Student: The target is an integrase zinc-binding domain-containing protein from Phytophthora cactorum: MAYRNDESLASLVRFLTAGKEAKSEWLSPRQRSRLHRYEWQDGLLYYRVEPHEPLRVVVPNDEDLKFDILQEAHDAPSSGHLGREKTFLSVSQAFWWTHMYKWVTLYVKTCETCQR

The starting binder is a nanobody, numbered sequentially: QVQLQESGGGLVQAGGSLRLSCAASGTISSLSPMGWYRQAPGKEREFVATILSGRFITYADSVKGRFTISRDNAKNTVYLQMNSLKPEDTAVYYCAVLDLMGGGTRYWGQGTQVTVSS

Backbone model:
Amino acid sequence: MAYRNDESLASLVRFLTAGKEAKSEWLSPRQRSRLHRYEWQDGLLYYRVEPHEPLRVVVPNDEDLKFDILQEAHDAPSSGHLGREKTFLSVSQAFWWTHMYKWVTLYVKTCETCQR
Amino acid sequence: QVQLQESGGGLVQAGGSLRLSCAASGTISSLSPMGWYRQAPGKEREFVATILSGRFITYADSVKGRFTISRDNAKNTVYLQMNSLKPEDTAVYYCAVLDLMGGGTRYWGQGTQVTVSS
Repeated sequence: MAYRNDESLASLVRFLTAGKEAKSEWLSPRQRSRLHRYEWQDGLLYYRVEPHEPLRVVVPNDEDLKFDILQEAHDAPSSGHLGREKTFLSVSQAFWWTHMYKWVTLYVKTCETCQR
Repeated sequence: QVQLQESGGGLVQAGGSLRLSCAASGTISSLSPMGWYRQAPGKEREFVATILSGRFITYADSVKGRFTISRDNAKNTVYLQMNSLKPEDTAVYYCAVLDLMGGGTRYWGQGTQVTVSS
């Protein structure tokens, strides 16, 4: 459901889940050219930056969800409130979303513990 | 190493409800997806529901509107509330976690039997 509420991902998910009924007309040219990077498995959309690299979970356009992911990756006791670059590396190992580096940068800049 | 233990299965009449629980032992990030799968006799295991954080949830079409997945990260426990049960829901239900932050290994529980009589 969350993916279908994200206008940028809804048609892609429809295509990937339609099996033999999928129609390329549902996708923009840009989506079609990048289709090979995406995979649908067990209710989650995955993204591959390069062939044979580990899959990353695509995060839909849900600000609260992205915030939760950043909070766990940065604020958790095991994470130690890492700087911007290390937080980005940690999140990017498992997740993918548009403008992720910008999101990480903003989160780290506004983190109360890291302000001092 | 992650170990998963399901509970809450049993025999129930059609139209009834059951709540499954799955407790995880070991270190699991709250960012790791947890979910439920099921396998009926003679059939392949099929996806039922997945949860990542309390706000990213997906269901198989066959269970939408009847099943609700939830998660208590403090207890490393995932739940499946199954309402309006049908005989076709009869299966062994498995809990799974995808240790996404720890290299992508998927861990499985032992399963709990759910039997729905007509």

Tutor: All structures and binding effects here are computed, not measured.

Student: The binder's Leu31, in CDR1, packs against the target's Ile69, Glu72 and Phe95. Does Leu31Arg leave affinity intact?

Tutor: No, predicted affinity drops. Arginine keeps Glu72 and Phe95 but loses Ile69, probably giving up useful hydrophobic packing.

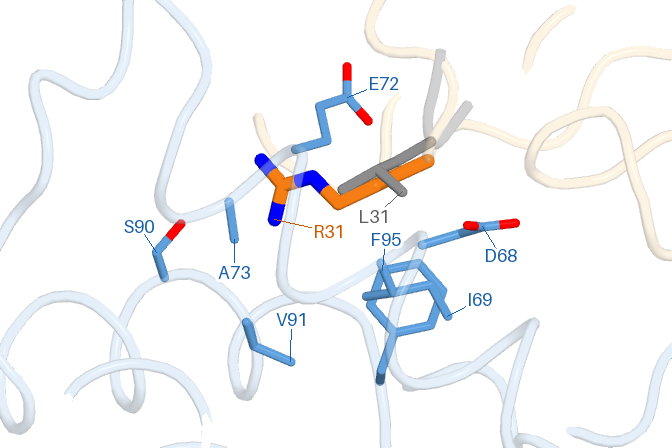
Leu31Arg near Ile69, Glu72 and Phe95, with the old side chain gray, the new one orange and target residues blue. Dashes in these pictures mark polar contacts in a single prediction; the text counts only contacts that most of the models share.

Student: Leu98, in CDR3, rests against Tyr46 on a target strand. If built, would Leu98Ile beat the parent sequence?

Tutor: Probably not; they'd be even. Isoleucine only grazes Tyr46, suggesting that this contact contributes little.

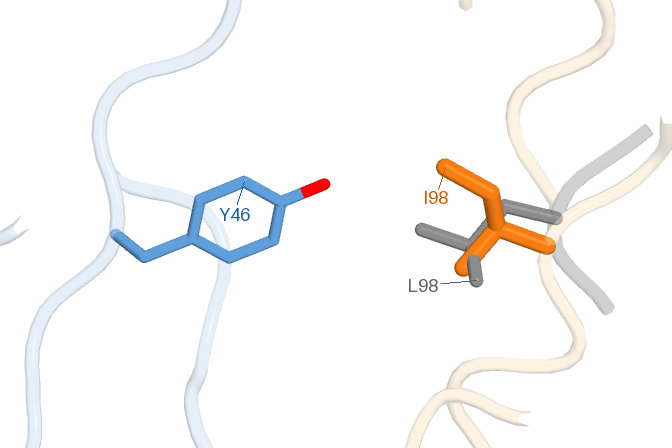
Leu98Ile beside the target's Tyr46.

Student: Leu100, also in CDR3, sits against the target's Val57, Ala94 and Phe95. How does predicted affinity change with Leu100Met?

Tutor: It holds steady. Methionine keeps Val57 and Ala94 and trades Phe95 for the target's Arg56, apparently a fair exchange for a flexible hydrophobic chain of similar size.

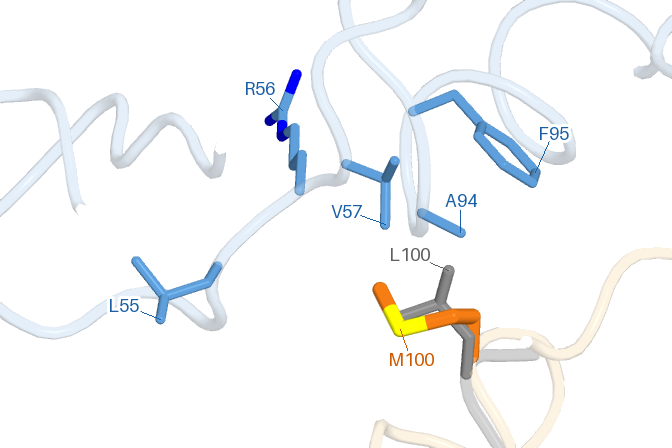
Leu100Met with the target's Arg56, Val57, Ala94 and Phe95.

Student: Arg106, in CDR3, forms a salt bridge with Asp42 in a target loop. Which way does Arg106Gln shift affinity?

Tutor: Neither way; it is likely unchanged. Glutamine makes no lasting target contact, so the bridge seems dispensable.

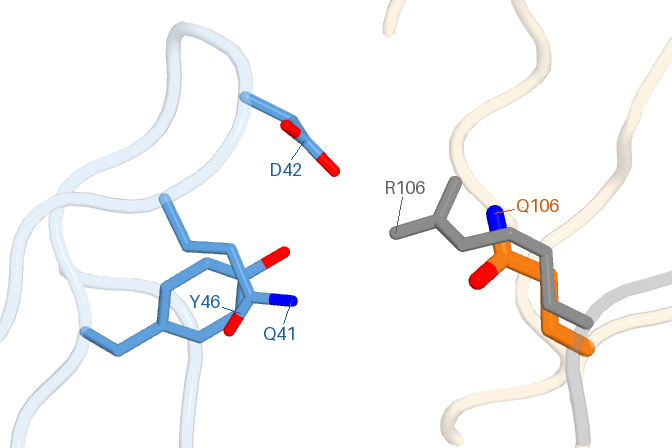
Arg106Gln near the target's Gln41, Asp42 and Tyr46.

Student: Does Arg106Leu, replacing that same bridging arginine, bind more tightly than the parent sequence?

Tutor: No, less tightly, by prediction. Leucine also has no stable contact, so contacts don't explain why it differs from glutamine. Perhaps this position prefers a polar side chain.

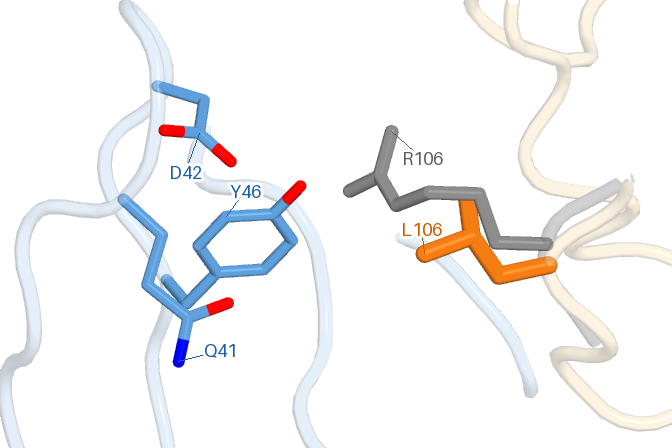
Arg106Leu near the target's Gln41, Asp42 and Tyr46.

Student: Met101, in CDR3, just brushes the target's Ser90, Ala94 and Phe95. What's the verdict on Met101Trp?

Tutor: Favorable: predicted binding improves. Tryptophan packs against the target's Gln93, Ala94 and Phe95 and hydrogen-bonds to the Ser90 backbone. Its broad ring, with an NH donor, probably covers surface that methionine leaves unused. This variant becomes the parent sequence.

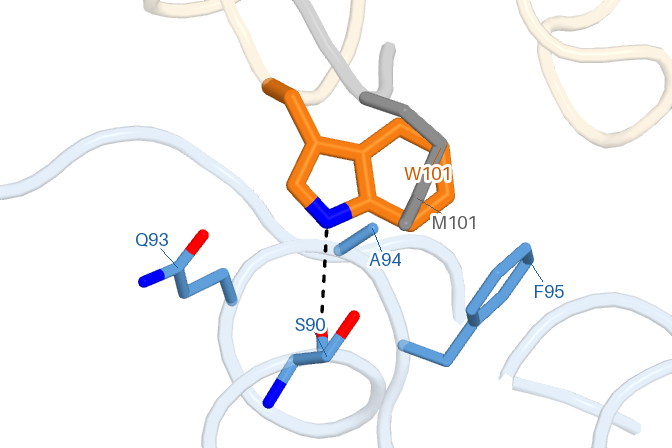
Met101Trp with the target's Ser90, Gln93, Ala94 and Phe95.

Student: Leu31 now touches the target's Ile69, Glu72, Ala73 and Phe95. Does Leu31Arg preserve affinity in this background?

Tutor: No, computed affinity drops. Arginine keeps Ile69 and forms salt bridges with the target's Asp68 and Glu72, but leaves Ala73 and Phe95. The lost packing seems to outweigh those bridges, even with the binder's Thr50 and Arg55 gaining polar contacts.

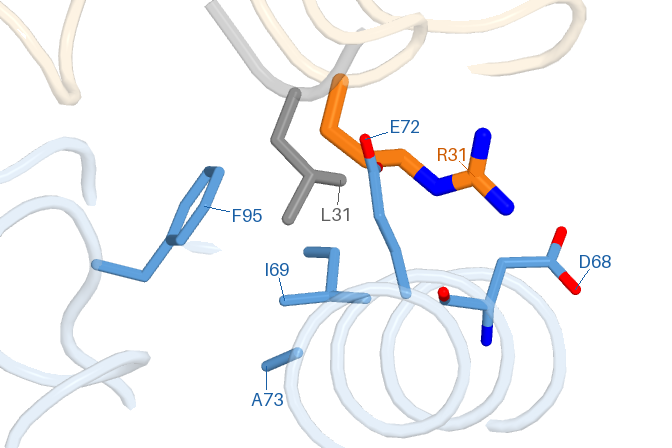
Leu31Arg with the target's Asp68, Ile69, Glu72, Ala73 and Phe95.

Student: Phe56, in CDR2, lies against the target's Met1, Ala2, Tyr3, Leu44, Pro60 and Leu65. Would a Phe56Trp variant outdo the parent sequence?

Tutor: Probably not; it would fall short. Tryptophan reaches the target's Val57 and Val59 but leaves Met1 and Ala2, while the binder's Thr50 and Arg55 lose some packing. The larger ring may push its neighbors out of place.

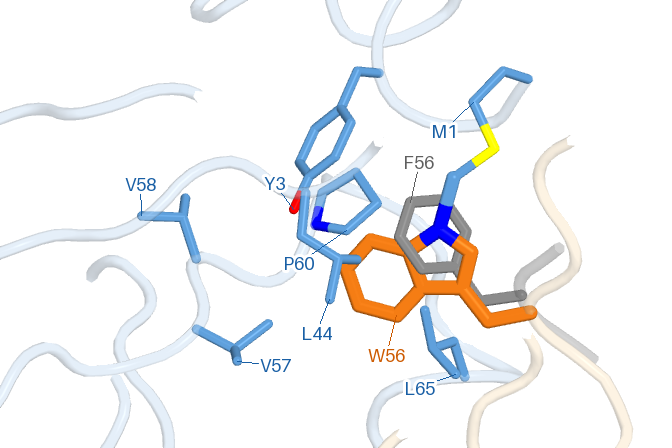
Phe56Trp among the target's Tyr3, Leu44, Val57, Pro60 and Leu65.

Student: Back at Leu31, against the target's Ile69, Glu72, Ala73 and Phe95, describe the effect of Leu31Tyr.

Tutor: Predicted affinity falls. Tyrosine shifts from Ala73 and Phe95 toward the target's Leu65 and Asp68, hydrogen-bonding to the latter. The binder's Arg55 loses packing and Trp101 loses its bond to Ser90, suggesting that the ring fits poorly.

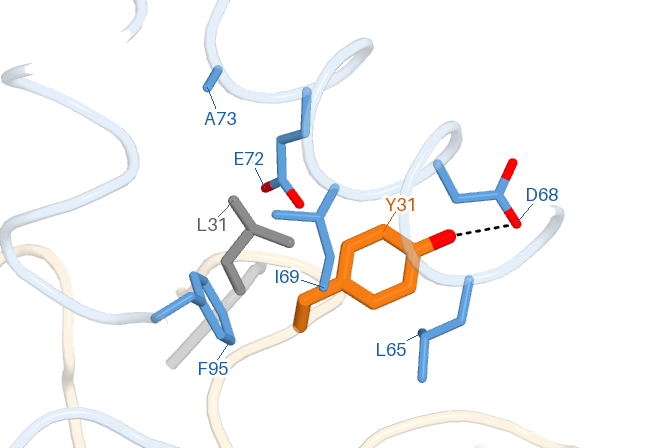
Leu31Tyr with the target's Leu65, Asp68, Ile69, Glu72 and Phe95.

Student: Phe56 contacts the target's N-terminal residues, Leu44, Pro60 and Leu65. In which direction does Phe56Leu move affinity?

Tutor: Upward, most likely. Leucine gives up Met1 and Ala2 but retains Tyr3, Leu44, Pro60 and Leu65, and the binder's Arg55 gains salt bridges with the target's Asp62 and Asp64. A smaller hydrophobic group may let CDR2 settle better. This is the new parent sequence.

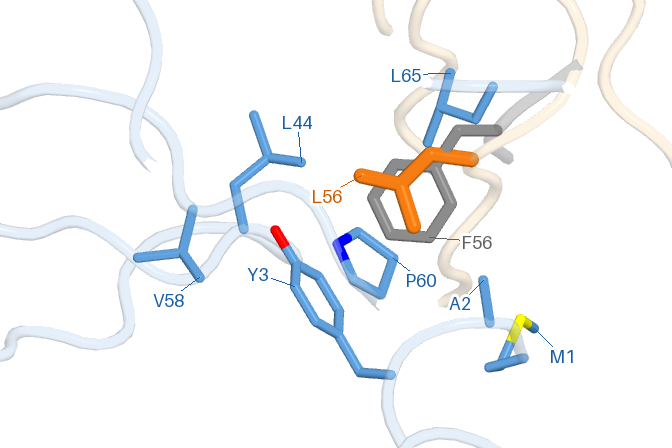
Phe56Leu among the target's Tyr3, Leu44, Pro60 and Leu65.

Student: Leu98 still leans on the target's Tyr46. Does the Leu98Val variant bind more tightly?

Tutor: No, it is expected to bind about as tightly. Valine has no consistent target contact, and the binder's Arg55 loses its bridge to Asp62. Again, touching Tyr46 looks optional.

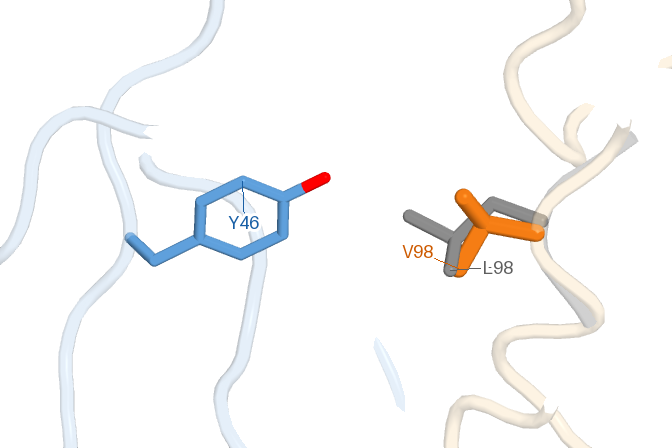
Leu98Val beside the target's Tyr46.

Student: With Leu31 still against the target's Ile69, Glu72, Ala73 and Phe95, what's the verdict on Leu31Arg in this parent sequence?

Tutor: Neutral: predicted binding is unchanged. This time arginine keeps all that packing and adds a salt bridge and a backbone hydrogen bond to Glu72. Retaining the packing may be why it breaks even here. We keep leucine.

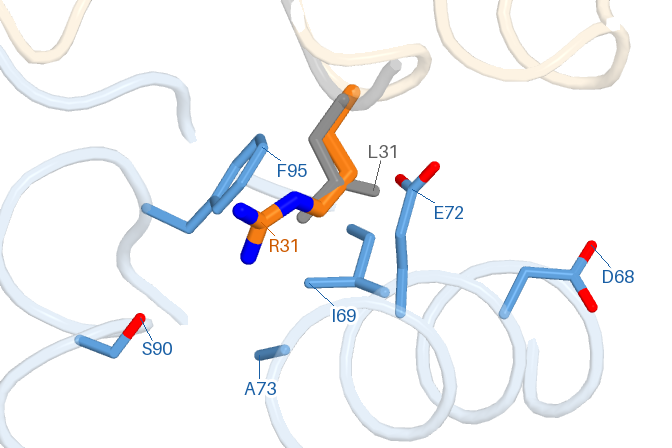
Leu31Arg with the target's Ile69, Glu72, Ala73 and Phe95.

Student: Thr58, in CDR2, touches the target's Trp40 and Gly43 and hydrogen-bonds to the Gly43 backbone. Does affinity stay intact with Thr58Ser?

Tutor: Yes, in the prediction. Serine loses Trp40 but preserves the Gly43 contact and bond, so the hydroxyl probably matters more than the methyl group.

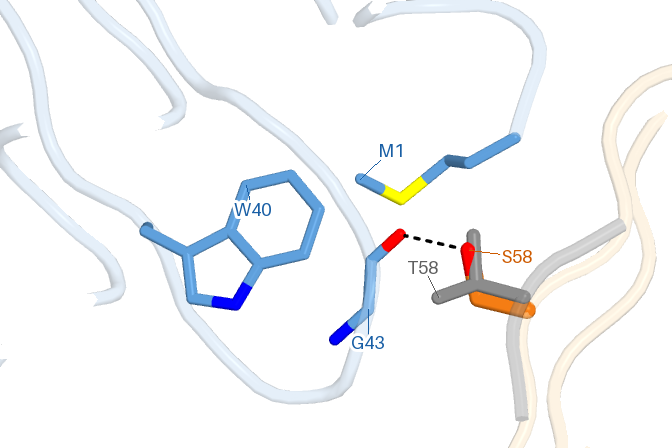
Thr58Ser near the target's Trp40 and Gly43.

Student: Would Leu31Asn, replacing the leucine against the target's Ile69, Glu72, Ala73 and Phe95, beat the parent sequence?

Tutor: Probably not; they'd be level. Asparagine, close to leucine in shape, stays against Ile69 and Phe95 and hydrogen-bonds to Glu72 and the Ile69 backbone. The binder's Ser29 and Ser30 also gain bonds to Glu72. These may offset the reduced hydrophobic contact.

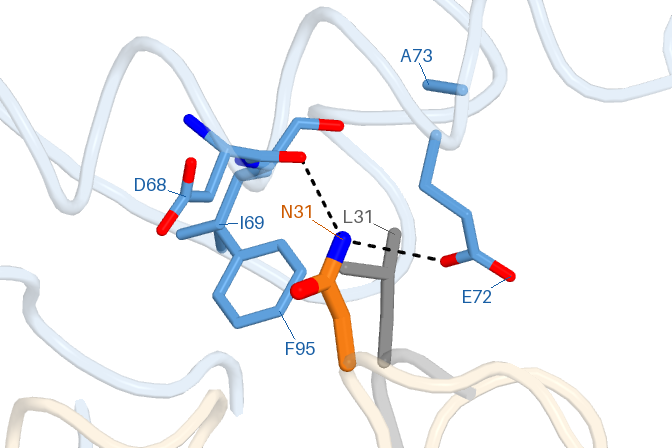
Leu31Asn with the target's Ile69, Glu72, Ala73 and Phe95.

Student: Ser53, in CDR2, scarcely reaches Leu65 and Asp68 on a target helix. What happens to predicted affinity with Ser53Arg?

Tutor: It rises. Arginine packs against the target's Leu65 and Glu72 and forms salt bridges with Asp68 and Glu72. Those acids lie a helical turn apart, plausibly suiting a long, positive side chain, and serine has little packing to sacrifice. This variant becomes the parent sequence.

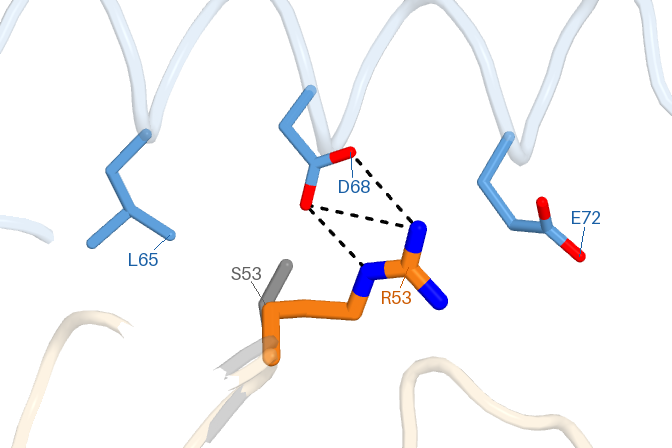
Ser53Arg with the target's Leu65, Asp68 and Glu72.

Student: Leu56 now nestles against the target's Tyr3, Leu44 and Pro60. Which way does Leu56Tyr shift affinity?

Tutor: Downward; predicted affinity drops sharply. Tyrosine leaves Tyr3 and Leu44 for the target's Ala2, Leu65 and Asp62, hydrogen-bonding to that aspartate. The binder's Leu31 also loses Ala73 and Phe95. The bulky, polar-tipped ring may reposition the whole binder.

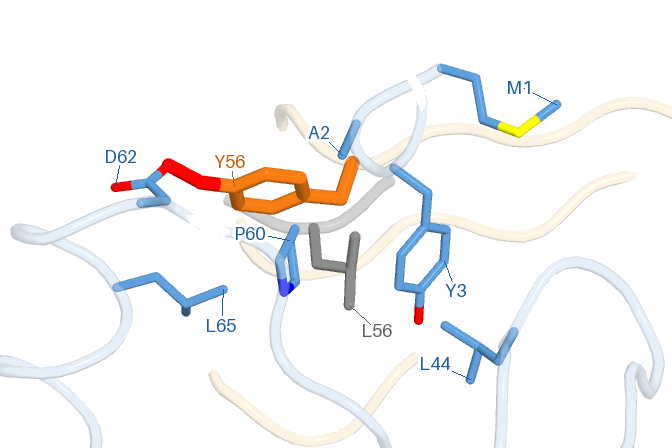
Leu56Tyr among the target's Tyr3, Leu44, Pro60, Asp62 and Leu65.

Student: Leu100 remains against the target's Val57, Ala94 and Phe95. Does Leu100Trp bind more tightly than the parent sequence?

Tutor: No, far less tightly, by prediction. Tryptophan picks up the target's Tyr46 and Leu55 but loses Phe95, and the binder's Leu31 comes off Ala73 and Phe95. Methionine loses Phe95 harmlessly, so the likelier problem is bulk disturbing the surrounding fit.

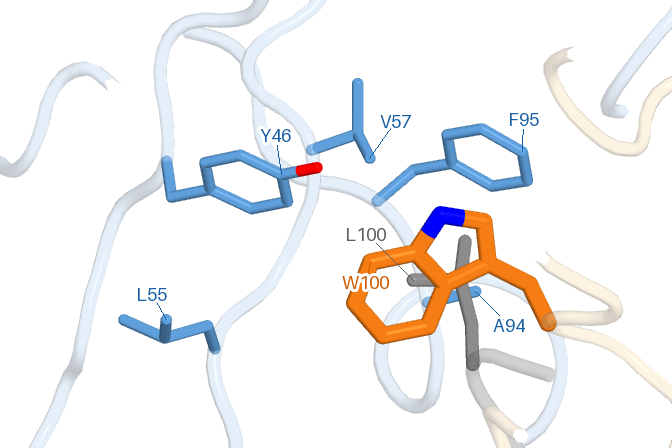
Leu100Trp with the target's Tyr46, Leu55, Val57, Ala94 and Phe95.

Student: Pro33, in CDR1, packs against Leu44 on a target strand. What's the verdict on Pro33Ile?

Tutor: Unfavorable, with weaker predicted binding. Isoleucine keeps Leu44 and adds the target's Val57, but the binder's Leu31 loses Ala73 and Arg53 stops packing against Glu72. Proline's compact, rigid ring may help position the loops.

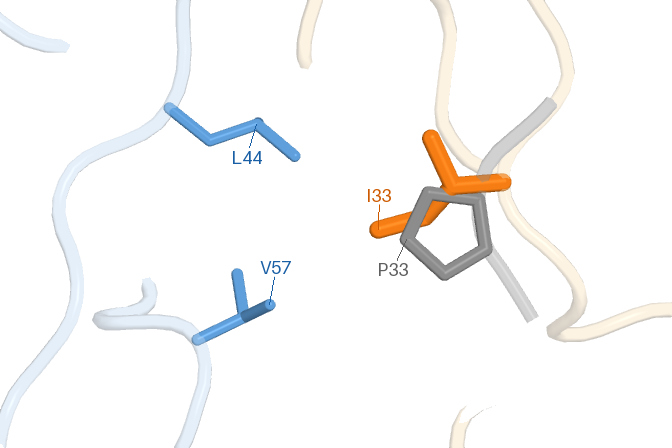
Pro33Ile near the target's Leu44 and Val57.

Student: Thr58 still touches the target's Trp40 and bonds to the Gly43 backbone. Does Thr58Arg leave affinity intact?

Tutor: No, modelled affinity drops. Arginine packs against both residues but loses the hydrogen bond and brings its charge near the target's Arg4. Both the lost bond and repulsion could contribute.

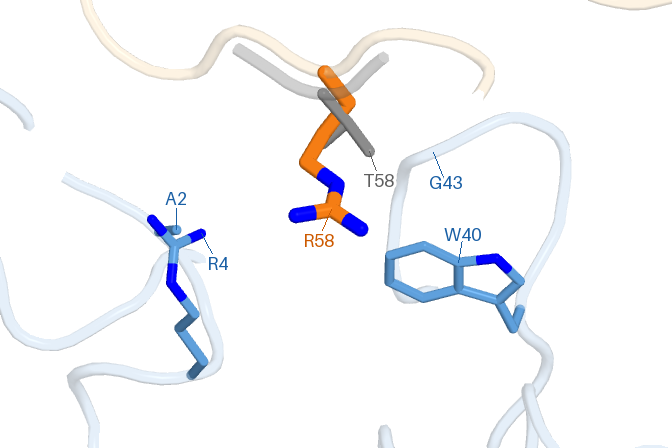
Thr58Arg near the target's Arg4, Trp40 and Gly43.

Student: Which design comes out best overall?

Tutor: The Ser53Arg/Phe56Leu/Met101Trp variant, which has a confidently modelled interface and is predicted to bind far better than the starting nanobody: QVQLQESGGGLVQAGGSLRLSCAASGTISSLSPMGWYRQAPGKEREFVATILRGRLITYADSVKGRFTISRDNAKNTVYLQMNSLKPEDTAVYYCAVLDLWGGGTRYWGQGTQVTVSS

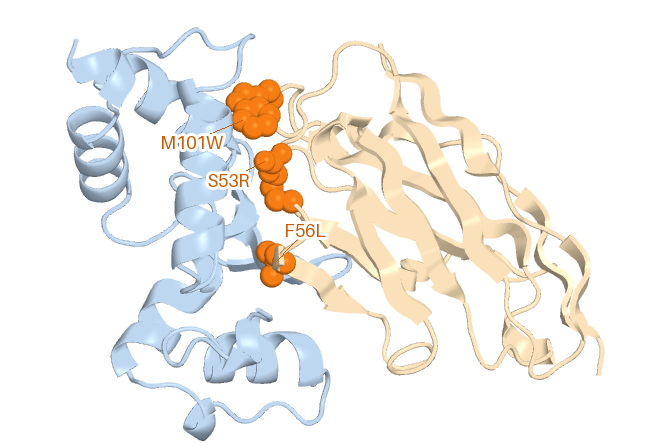
The final complex, with the target pale blue, the binder pale orange and the side chains of Ser53Arg/Phe56Leu/Met101Trp as orange spheres.

Student: What does this target want from a binder?

Tutor: The predictions favor well-fitted hydrophobic side chains, with positive charge facing the target's acids. They favor tryptophan at binder position 101, over the target's Gln93, Ala94 and Phe95, and leucine at 56, against Tyr3, Leu44 and Pro60. Arginine suits 53, where it meets the target's Asp68 and Glu72, while the binder's Arg55 pairs with Asp62 and Asp64.

Leucine is the dependable choice at binder position 31, against the target's Ile69 and Phe95, though asparagine matches it in the background tried. Position 100 takes leucine or methionine, 33 prefers proline to isoleucine, and 58 favors a small hydroxyl-bearing residue for the target's Gly43 backbone. Position 98 tolerates leucine, isoleucine or valine, and 106 does better with a polar residue.

The predictions argue against aromatic rings at 56, tyrosine at 31, tryptophan at 100, arginine at 58 and leucine at 106. Arginine at 31 breaks even at best: here, a new salt bridge or hydrogen bond does not appear to repay the disruption of good packing.